The binder covers a face of the endoribonuclease YbeY, from the Patescibacteria group, made up of several strands, a neighbouring loop and one side of a helix. This surface mixes hydrophobic patches with acidic side chains.

Target sequence: MISIEVMNLTKQKIAEKDVMLTIKKIIKKLRQKKGFSFLKTVDLSIAFIGEGEMKKINKKYRKINKPTDELSFLLSKTKTKLSGEILLCPTIINQKNYSLLTTHYSLKLNYLLAHAFLHLCGFDHKTNKQYKVMEKIAKKLY

Starting nanobody: QVQLVETGGGLVQPGGSLRLSCTASGFISRAGFFTWYRQAPGKQRELVAVILIATDLRNYTDSVRGRFTISRDNTKNMVYLQMNSLKPEDTAVYYCNVKSNSSWGQGTQVTVSS

Structure prediction before any mutation:
Amino acid sequence: MISIEVMNLTKQKIAEKDVMLTIKKIIKKLRQKKGFSFLKTVDLSIAFIGEGEMKKINKKYRKINKPTDELSFLLSKTKTKLSGEILLCPTIINQKNYSLLTTHYSLKLNYLLAHAFLHLCGFDHKTNKQYKVMEKIAKKLY
Amino acid sequence: QVQLVETGGGLVQPGGSLRLSCTASGFISRAGFFTWYRQAPGKQRELVAVILIATDLRNYTDSVRGRFTISRDNTKNMVYLQMNSLKPEDTAVYYCNVKSNSSWGQGTQVTVSS
């Protein structure tokens, strides 16, 4: 069972149905890989929030007093279930250049959805090695 | 399946206060949004307030910001909407909802009138 809810708490236009389809596709692709049995049941919320709200959350949980493009919050992970929340800031996403492959907002968003979800799954990109592993997996998801 | 019961509505004068309660029975998702909506006669249902379960982040529509406060009590499976400085334009039926619930409760009527 994949249960996903998407909510736009900003005044910017967000194609919520496309976000829903993209994240479902990412989850279904990951389920097919070895080591992802915890994705049998997924319970996920995705919220688009403003810079001010993102700044407050980033300060509260990461002690960084500035907005960021995404934050991922793992709520639970069992052998068969993953539950979490992804916060996205459209203004920051639009400002950032994630790779030479994408300047279009929707492609940036797809890239970021894959990365945010991999973060929930336990992937990290604090080192260059971790970043390369995560990037290799993410490029195959979208 | 989640059943939702809204209570606490009533008739108040402009400038008055009310506290709405939403009792959720059944399973509440560990991820999601708890929301308050309202619907005035002849108008579309509009979002009033939201609280995100994972982060406790709270957001409000502009017309109620600073006057309404959403809160929750996980030990009692309850969500609240504290409504202060009520205005006639706040007159509506108020509904709560949760992420996975496709059904609405009956709502609670709030009437602000001299």
């Amino acid at each position: 069972m994949i249960s996903i809810e998407v909510m736009n708490l900003t005044k910017q236009k967000i194609a919520e149905k496309d976000v829903m389809l993209t994240i479902k596709k990412i989850i279904k692709k990951l389920r097919q890989k070895k080591g992802f049995s915890f994705l049998k049941t997924v319970d996920l919320s995705i919220a688009f929030i403003g810079e001010g709200e993102m700044k407050k959350i980033n300060k509260k949980y990461r002690k960084i007093n500035k907005p960021t493009d995404e934050l991922s919050f793992l709520l639970s992970k069992t052998k068969t279930k993953l539950s979490g929340e992804i916060l996205l800031c459209p203004t920051i996403i639009n400002q950032k250049n994630y790779s030479l492959l994408t300047t279009h907002y929707s492609l940036k968003l797809n890239y970021l959805l894959a990365h945010a979800f991999l973060h929930l799954c336990g992937f990290d990109h604090k080192t260059n090695k971790q970043y390369k592993v995560m990037e290799k997996i993410a490029k195959k998801l979208y | 399946q989640v059943q939702l019961v809204e209570t606490g509505g009533g008739l108040v004068q402009p400038g008055g206060s009310l506290r709405l309660s939403c009792t959720a029975s059944g399973f509440i998702s560990r991820a999601g949004f708890f929301t308050w909506y309202r619907q005035a006669p002849g108008k579309q249902r509009e979002l009033v307030a939201v609280i995100l379960i994972a982060t406790d982040l709270r957001n409000y529509t502009d017309s109620v910001r600073g006057r309404f406060t959403i809160s929750r009590d996980n030990t009692k499976n309850m969500v609240y909407l504290q409504m202060n400085s009520l205005k006639p334009e706040d007159t509506a039926v108020y509904y709560c909802n949760v992420k996975s619930n496709s059904s609405w409760g009956q709502g609670t009527q709030v009437t602000v009138s001299s």

Residues are numbered sequentially along each chain, not by an antibody scheme. All structures and outcomes here are computed, and none has been measured. Each mutant is compared with the template, the best design so far.

## Positions 50 and 59

V to R at position 50 with N to A at position 59 is predicted to be strongly deleterious. In the template, these CDR2 residues both touch target L9, with V50 also against target M7 and N59 hydrogen bonding to target E53. The mutant cannot be placed reliably, though a long charged side chain plausibly suits that hydrophobic patch poorly.

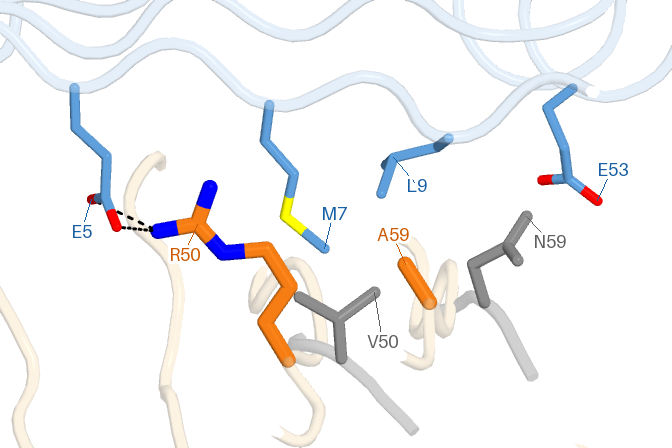
Mutations V50R and N59A near target M7, L9 and E53, with old side chains gray, new ones orange and target residues blue. These views use one predicted model apiece and draw its polar contacts as dashes; some don't hold up in repeat predictions, and the text doesn't count them.

## Positions 29, 32 and 99

With S to A at position 29, G to S at position 32 and K to I at position 99, computed binding drops sharply. Target D43 loses its hydrogen bond from binder S29 and its salt bridge with K99, while S32 merely rests against target S45, where glycine made a backbone hydrogen bond. Stripping the aspartate of polar partners is a likely cost.

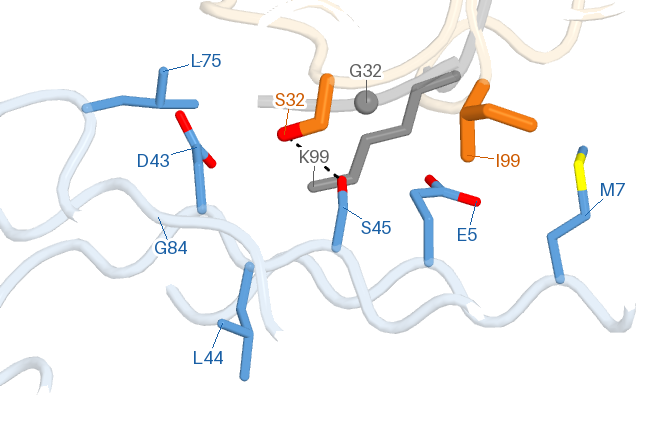
K99I and G32S with target E5, D43 and S45.

## Positions 27 and 32

Changing F to L at position 27 and G to E at position 32, both in CDR1, makes the modelled interaction much weaker. Binder F27 only grazed the target. E32 gives up the backbone bond to target S45 and brings a negative charge near target D43, which probably repels it.

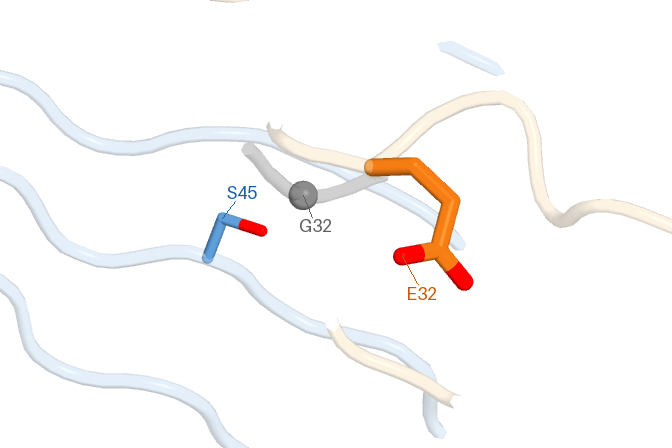
G32E beside target S45.

## Position 99

K to R at position 99, in CDR3, is predicted to be neutral. Arginine preserves the salt bridge to target D43 and the contact with E5. Its extra hydrogen bond to target S3 brings no clear gain, so the template stays.

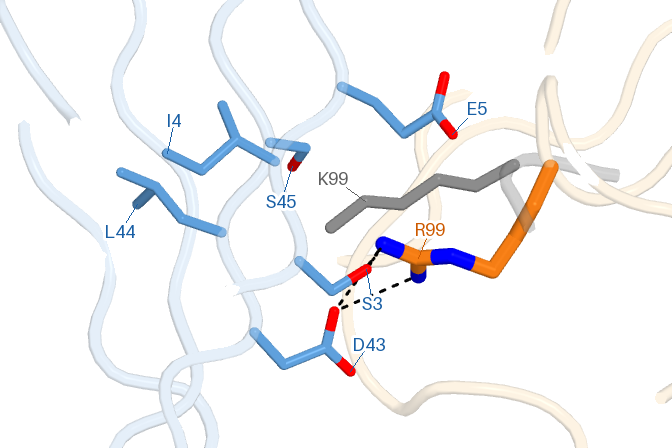
K99R with target S3, E5 and D43.

## Positions 29, 54 and 57

Computed binding falls steeply with S to L at position 29, A to S at position 54 and L to W at position 57. Binder S54 gains a hydrogen bond to target E85, and W57 adds one to target E53 while reaching L9. However, position 29 releases target D43, and binder N59 loses both its partners, perhaps displaced by the bulky indole.

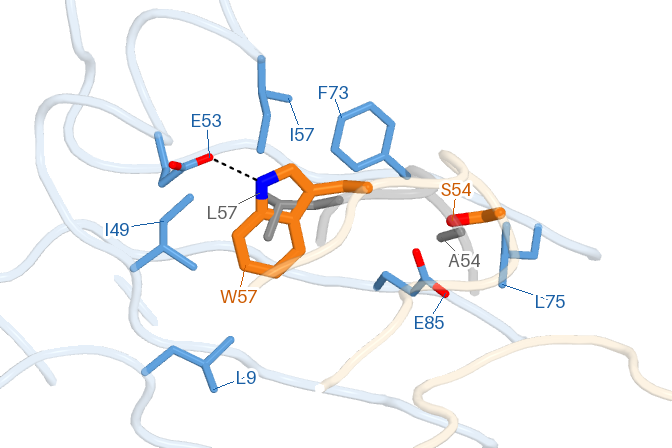
L57W and A54S among target L9, E53, L75 and E85.

## Positions 52 and 99

L to N at position 52 together with K to R at position 99 is predicted to be beneficial, and this becomes the template. Leucine lay against target E85, whereas asparagine hydrogen bonds to it, as does the binder's G32 backbone now. R99 also reaches the backbone of target S3 and L44. Since R99 alone was neutral, the gain probably comes from giving the carboxylate a polar partner at 52, at least alongside R99.

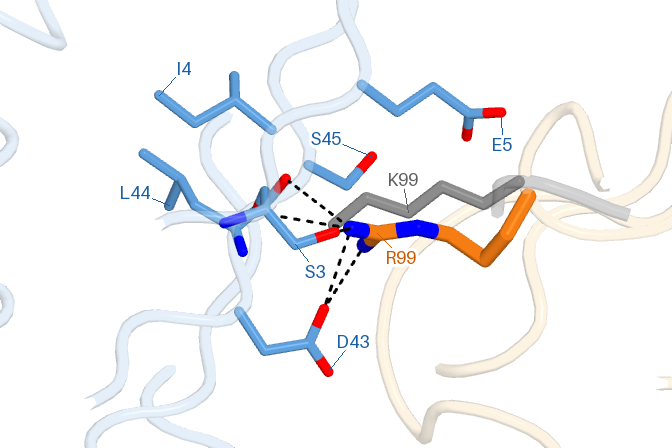
K99R with target S3, D43 and L44.

## Position 100

The modelled interaction gets stronger with S to Q at position 100, which is carried forward. Serine already hydrogen bonded to target E5. The longer glutamine keeps those bonds, lies against target E5 and M7, and reaches the V6 backbone, while binder R99 gains a salt bridge to E5. The extra reach seems to fasten CDR3 along this strand.

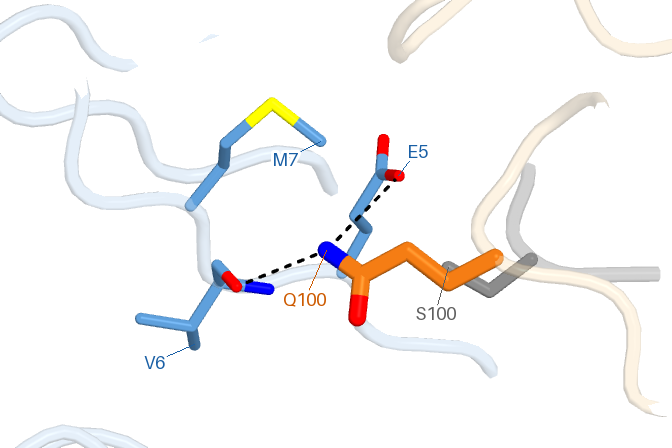
S100Q with target E5, V6 and M7.

## Positions 29, 32 and 55

Combining S to K at position 29, G to P at position 32 and T to V at position 55 is predicted to be highly deleterious. Despite its charge, K29 does not hold target D43. Proline, lacking an amide hydrogen, drops the backbone bond to target E85. V55 sits on target F73 and L87 but loses threonine's contacts with Y61.

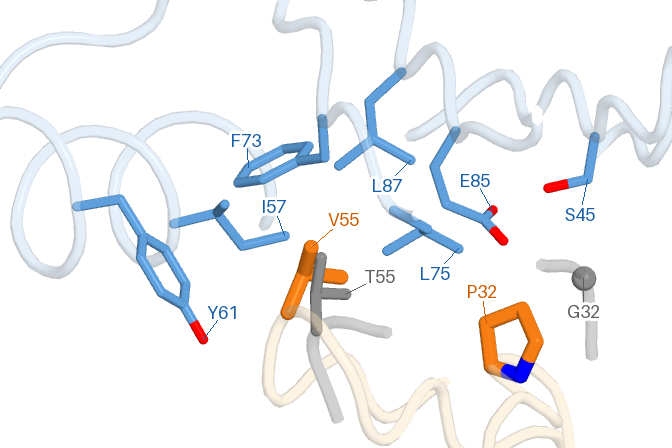
T55V and G32P near target Y61, F73, E85 and L87.

## Positions 53 and 58

Computed binding goes down with I to V at position 53 and R to T at position 58. Position 53 has no lasting target contact, and 58 only brushes target E53, before and after. The contacts do not explain this loss.

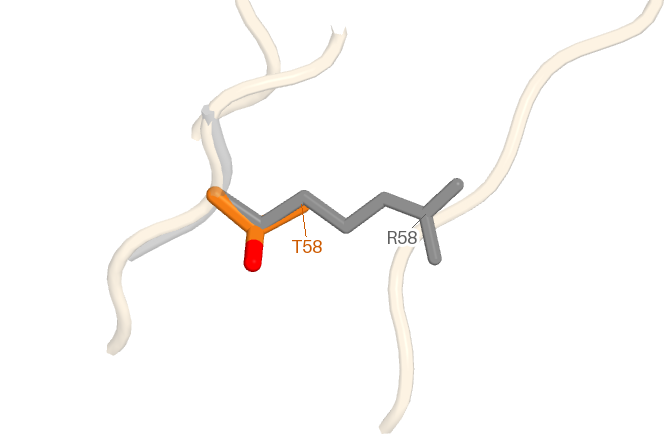
R58T, with no target residue close enough to be drawn.

## Positions 34, 55 and 58

F to R at position 34, T to I at position 55 and R to T at position 58 leave computed binding about unchanged, and are not kept. Position 34 stays off the interface. I55 gives up a backbone bond to target Y61 but nestles among Y61, F73 and L87. Binder D56 gains a salt bridge to target K60 while Q100 loses several contacts, so the changes may cancel.

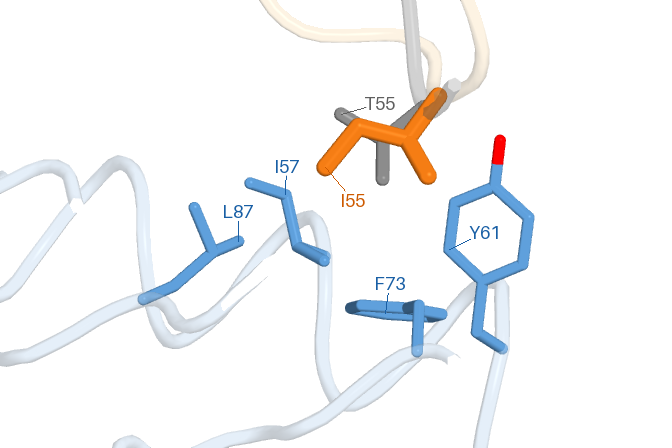
T55I with target Y61, F73 and L87.

## Position 55

On its own, T to I at position 55 is predicted to be strongly deleterious. Here isoleucine touches target I57, F73 and L87 but leaves Y61, and binder F33 slips off target L9. A hydrophobic side chain in this patch is apparently not enough.

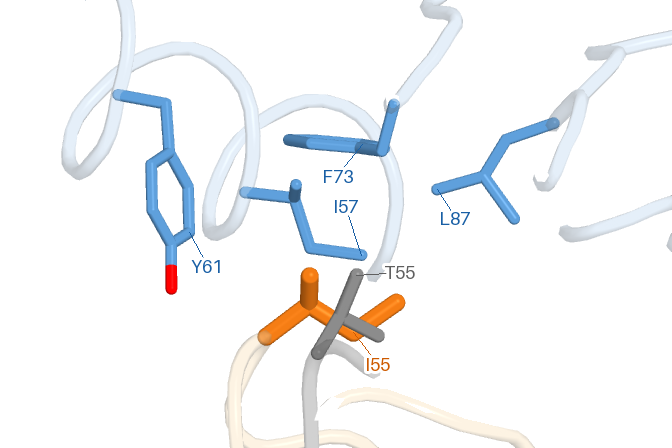
T55I with target I57, Y61, F73 and L87.

## Positions 34 and 55

Pairing F to R at position 34 with T to I at position 55 is predicted to be neutral, leaving the template in place. The contacts shift as in the triple mutant that included T58, so that mutation mattered little there. Binder R34 seems to offset the cost of I55 indirectly, with I55 staying against target Y61.

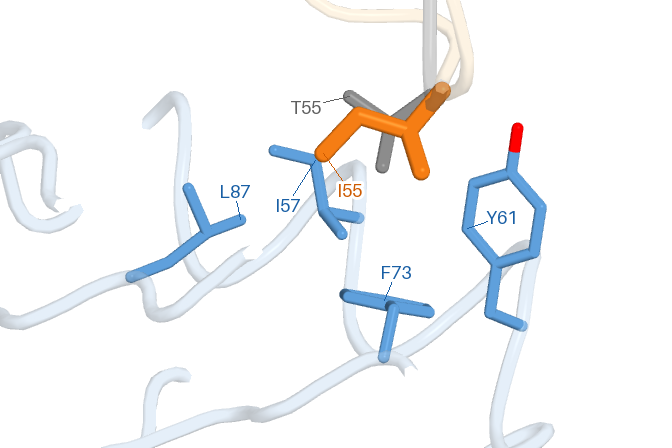
T55I amid target I57, Y61, F73 and L87.

## Positions 30, 33 and 54

The modelled interaction weakens greatly with R to Q at position 30, F to M at position 33 and A to P at position 54. In the template, R30 and A54 contact target L75, and the F33 ring covers target M7, L9 and A47. No dependable binding arrangement emerges, so the loss cannot be traced to one mutation.

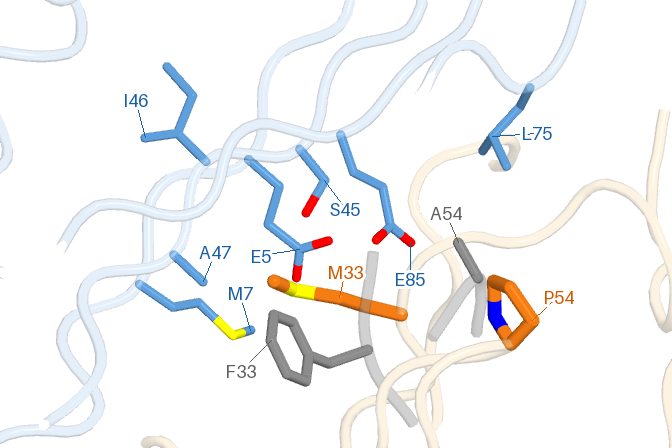
F33M and A54P near target M7, A47 and L75.

## Positions 53 and 55

I to V at position 53 with T to I at position 55 sends computed binding far down. V53 makes no stable target contact, and I55 again holds target F73 and L87 without Y61. CDR1 also loosens, with S29 leaving target D43 and F33 leaving L9.

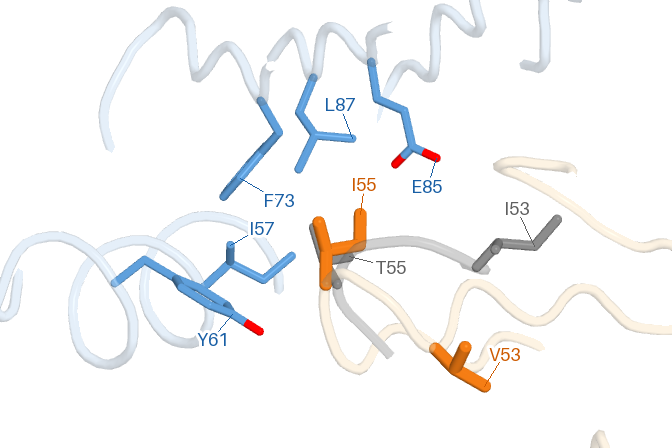
T55I and I53V near target Y61, F73 and L87.

## Positions 55, 58 and 102

T to I at position 55, R to T at position 58 and S to D at position 102 are predicted to be beneficial, and all three enter the template. I55 contacts target Y61, F73 and L87 together, and binder R30 and A31 gain backbone bonds to target D43. T58 still only skims the target and D102 has no steady contact, so any help from them is presumably indirect. The gain belongs to the combination.

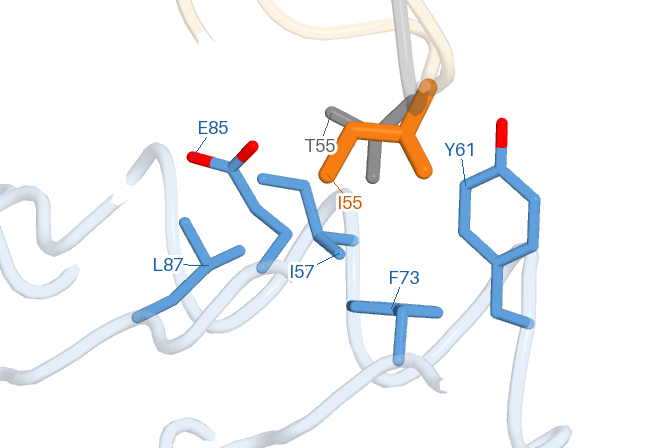
T55I against target Y61, F73 and L87.

## Positions 29, 31 and 54

With S to I at position 29, A to T at position 31 and A to F at position 54, the modelled interaction is far weaker. Binder residues 29, 30 and 31 all lose their hydrogen bonds to target D43. T31 and F54 both touch target L75, and their bulk may push CDR1 out of place.

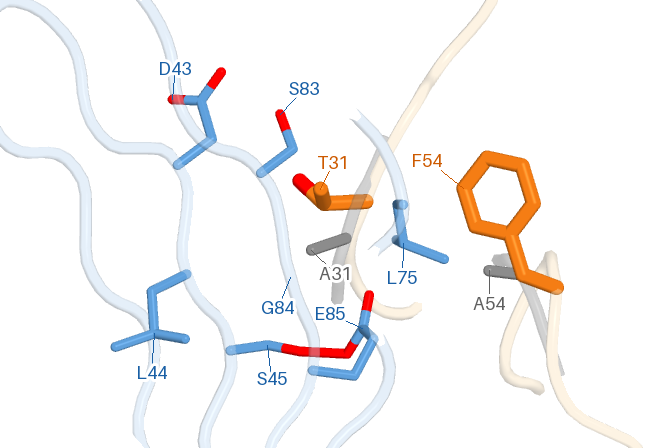
A31T and A54F near target D43 and L75.

## What the predictions favor

The best design carries N52, I55, T58, R99, Q100 and D102. Its interface is modelled with confidence, and its predicted binding is far better than at the start.

Final sequence: QVQLVETGGGLVQPGGSLRLSCTASGFISRAGFFTWYRQAPGKQRELVAVINIAIDLTNYTDSVRGRFTISRDNTKNMVYLQMNSLKPEDTAVYYCNVRQNDSWGQGTQVTVSS

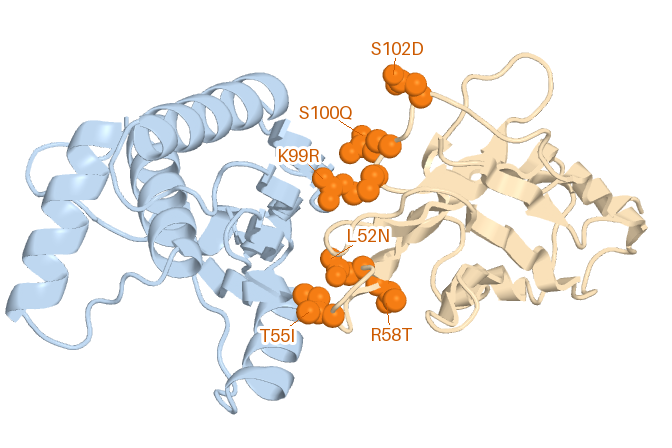
The final complex, with the target pale blue, the binder pale orange and side chains that differ from the start as orange spheres.

The predictions favor polar partners for the target's acidic residues. Target D43 takes binder S29, the backbone at 30 and 31, and a positive side chain at 99. Target E85 takes N52 and the G32 backbone, and target E5 takes R99 and the long amide of Q100.

Hydrophobic contacts come from binder F33 and V50 around target L9, A54 on target L75, and L57 on target I49 and I57. Binder D56 and D62 pair with target K60 and K11. Isoleucine at 55 depends on its context, and is tolerated only in models where it keeps touching target Y61.

The predictions argue against replacing binder S29 or G32, enlarging A54, or putting charge at 50, although each was only tried alongside other mutations. They also caution against new contacts that cost the existing hydrogen bonds to target D43.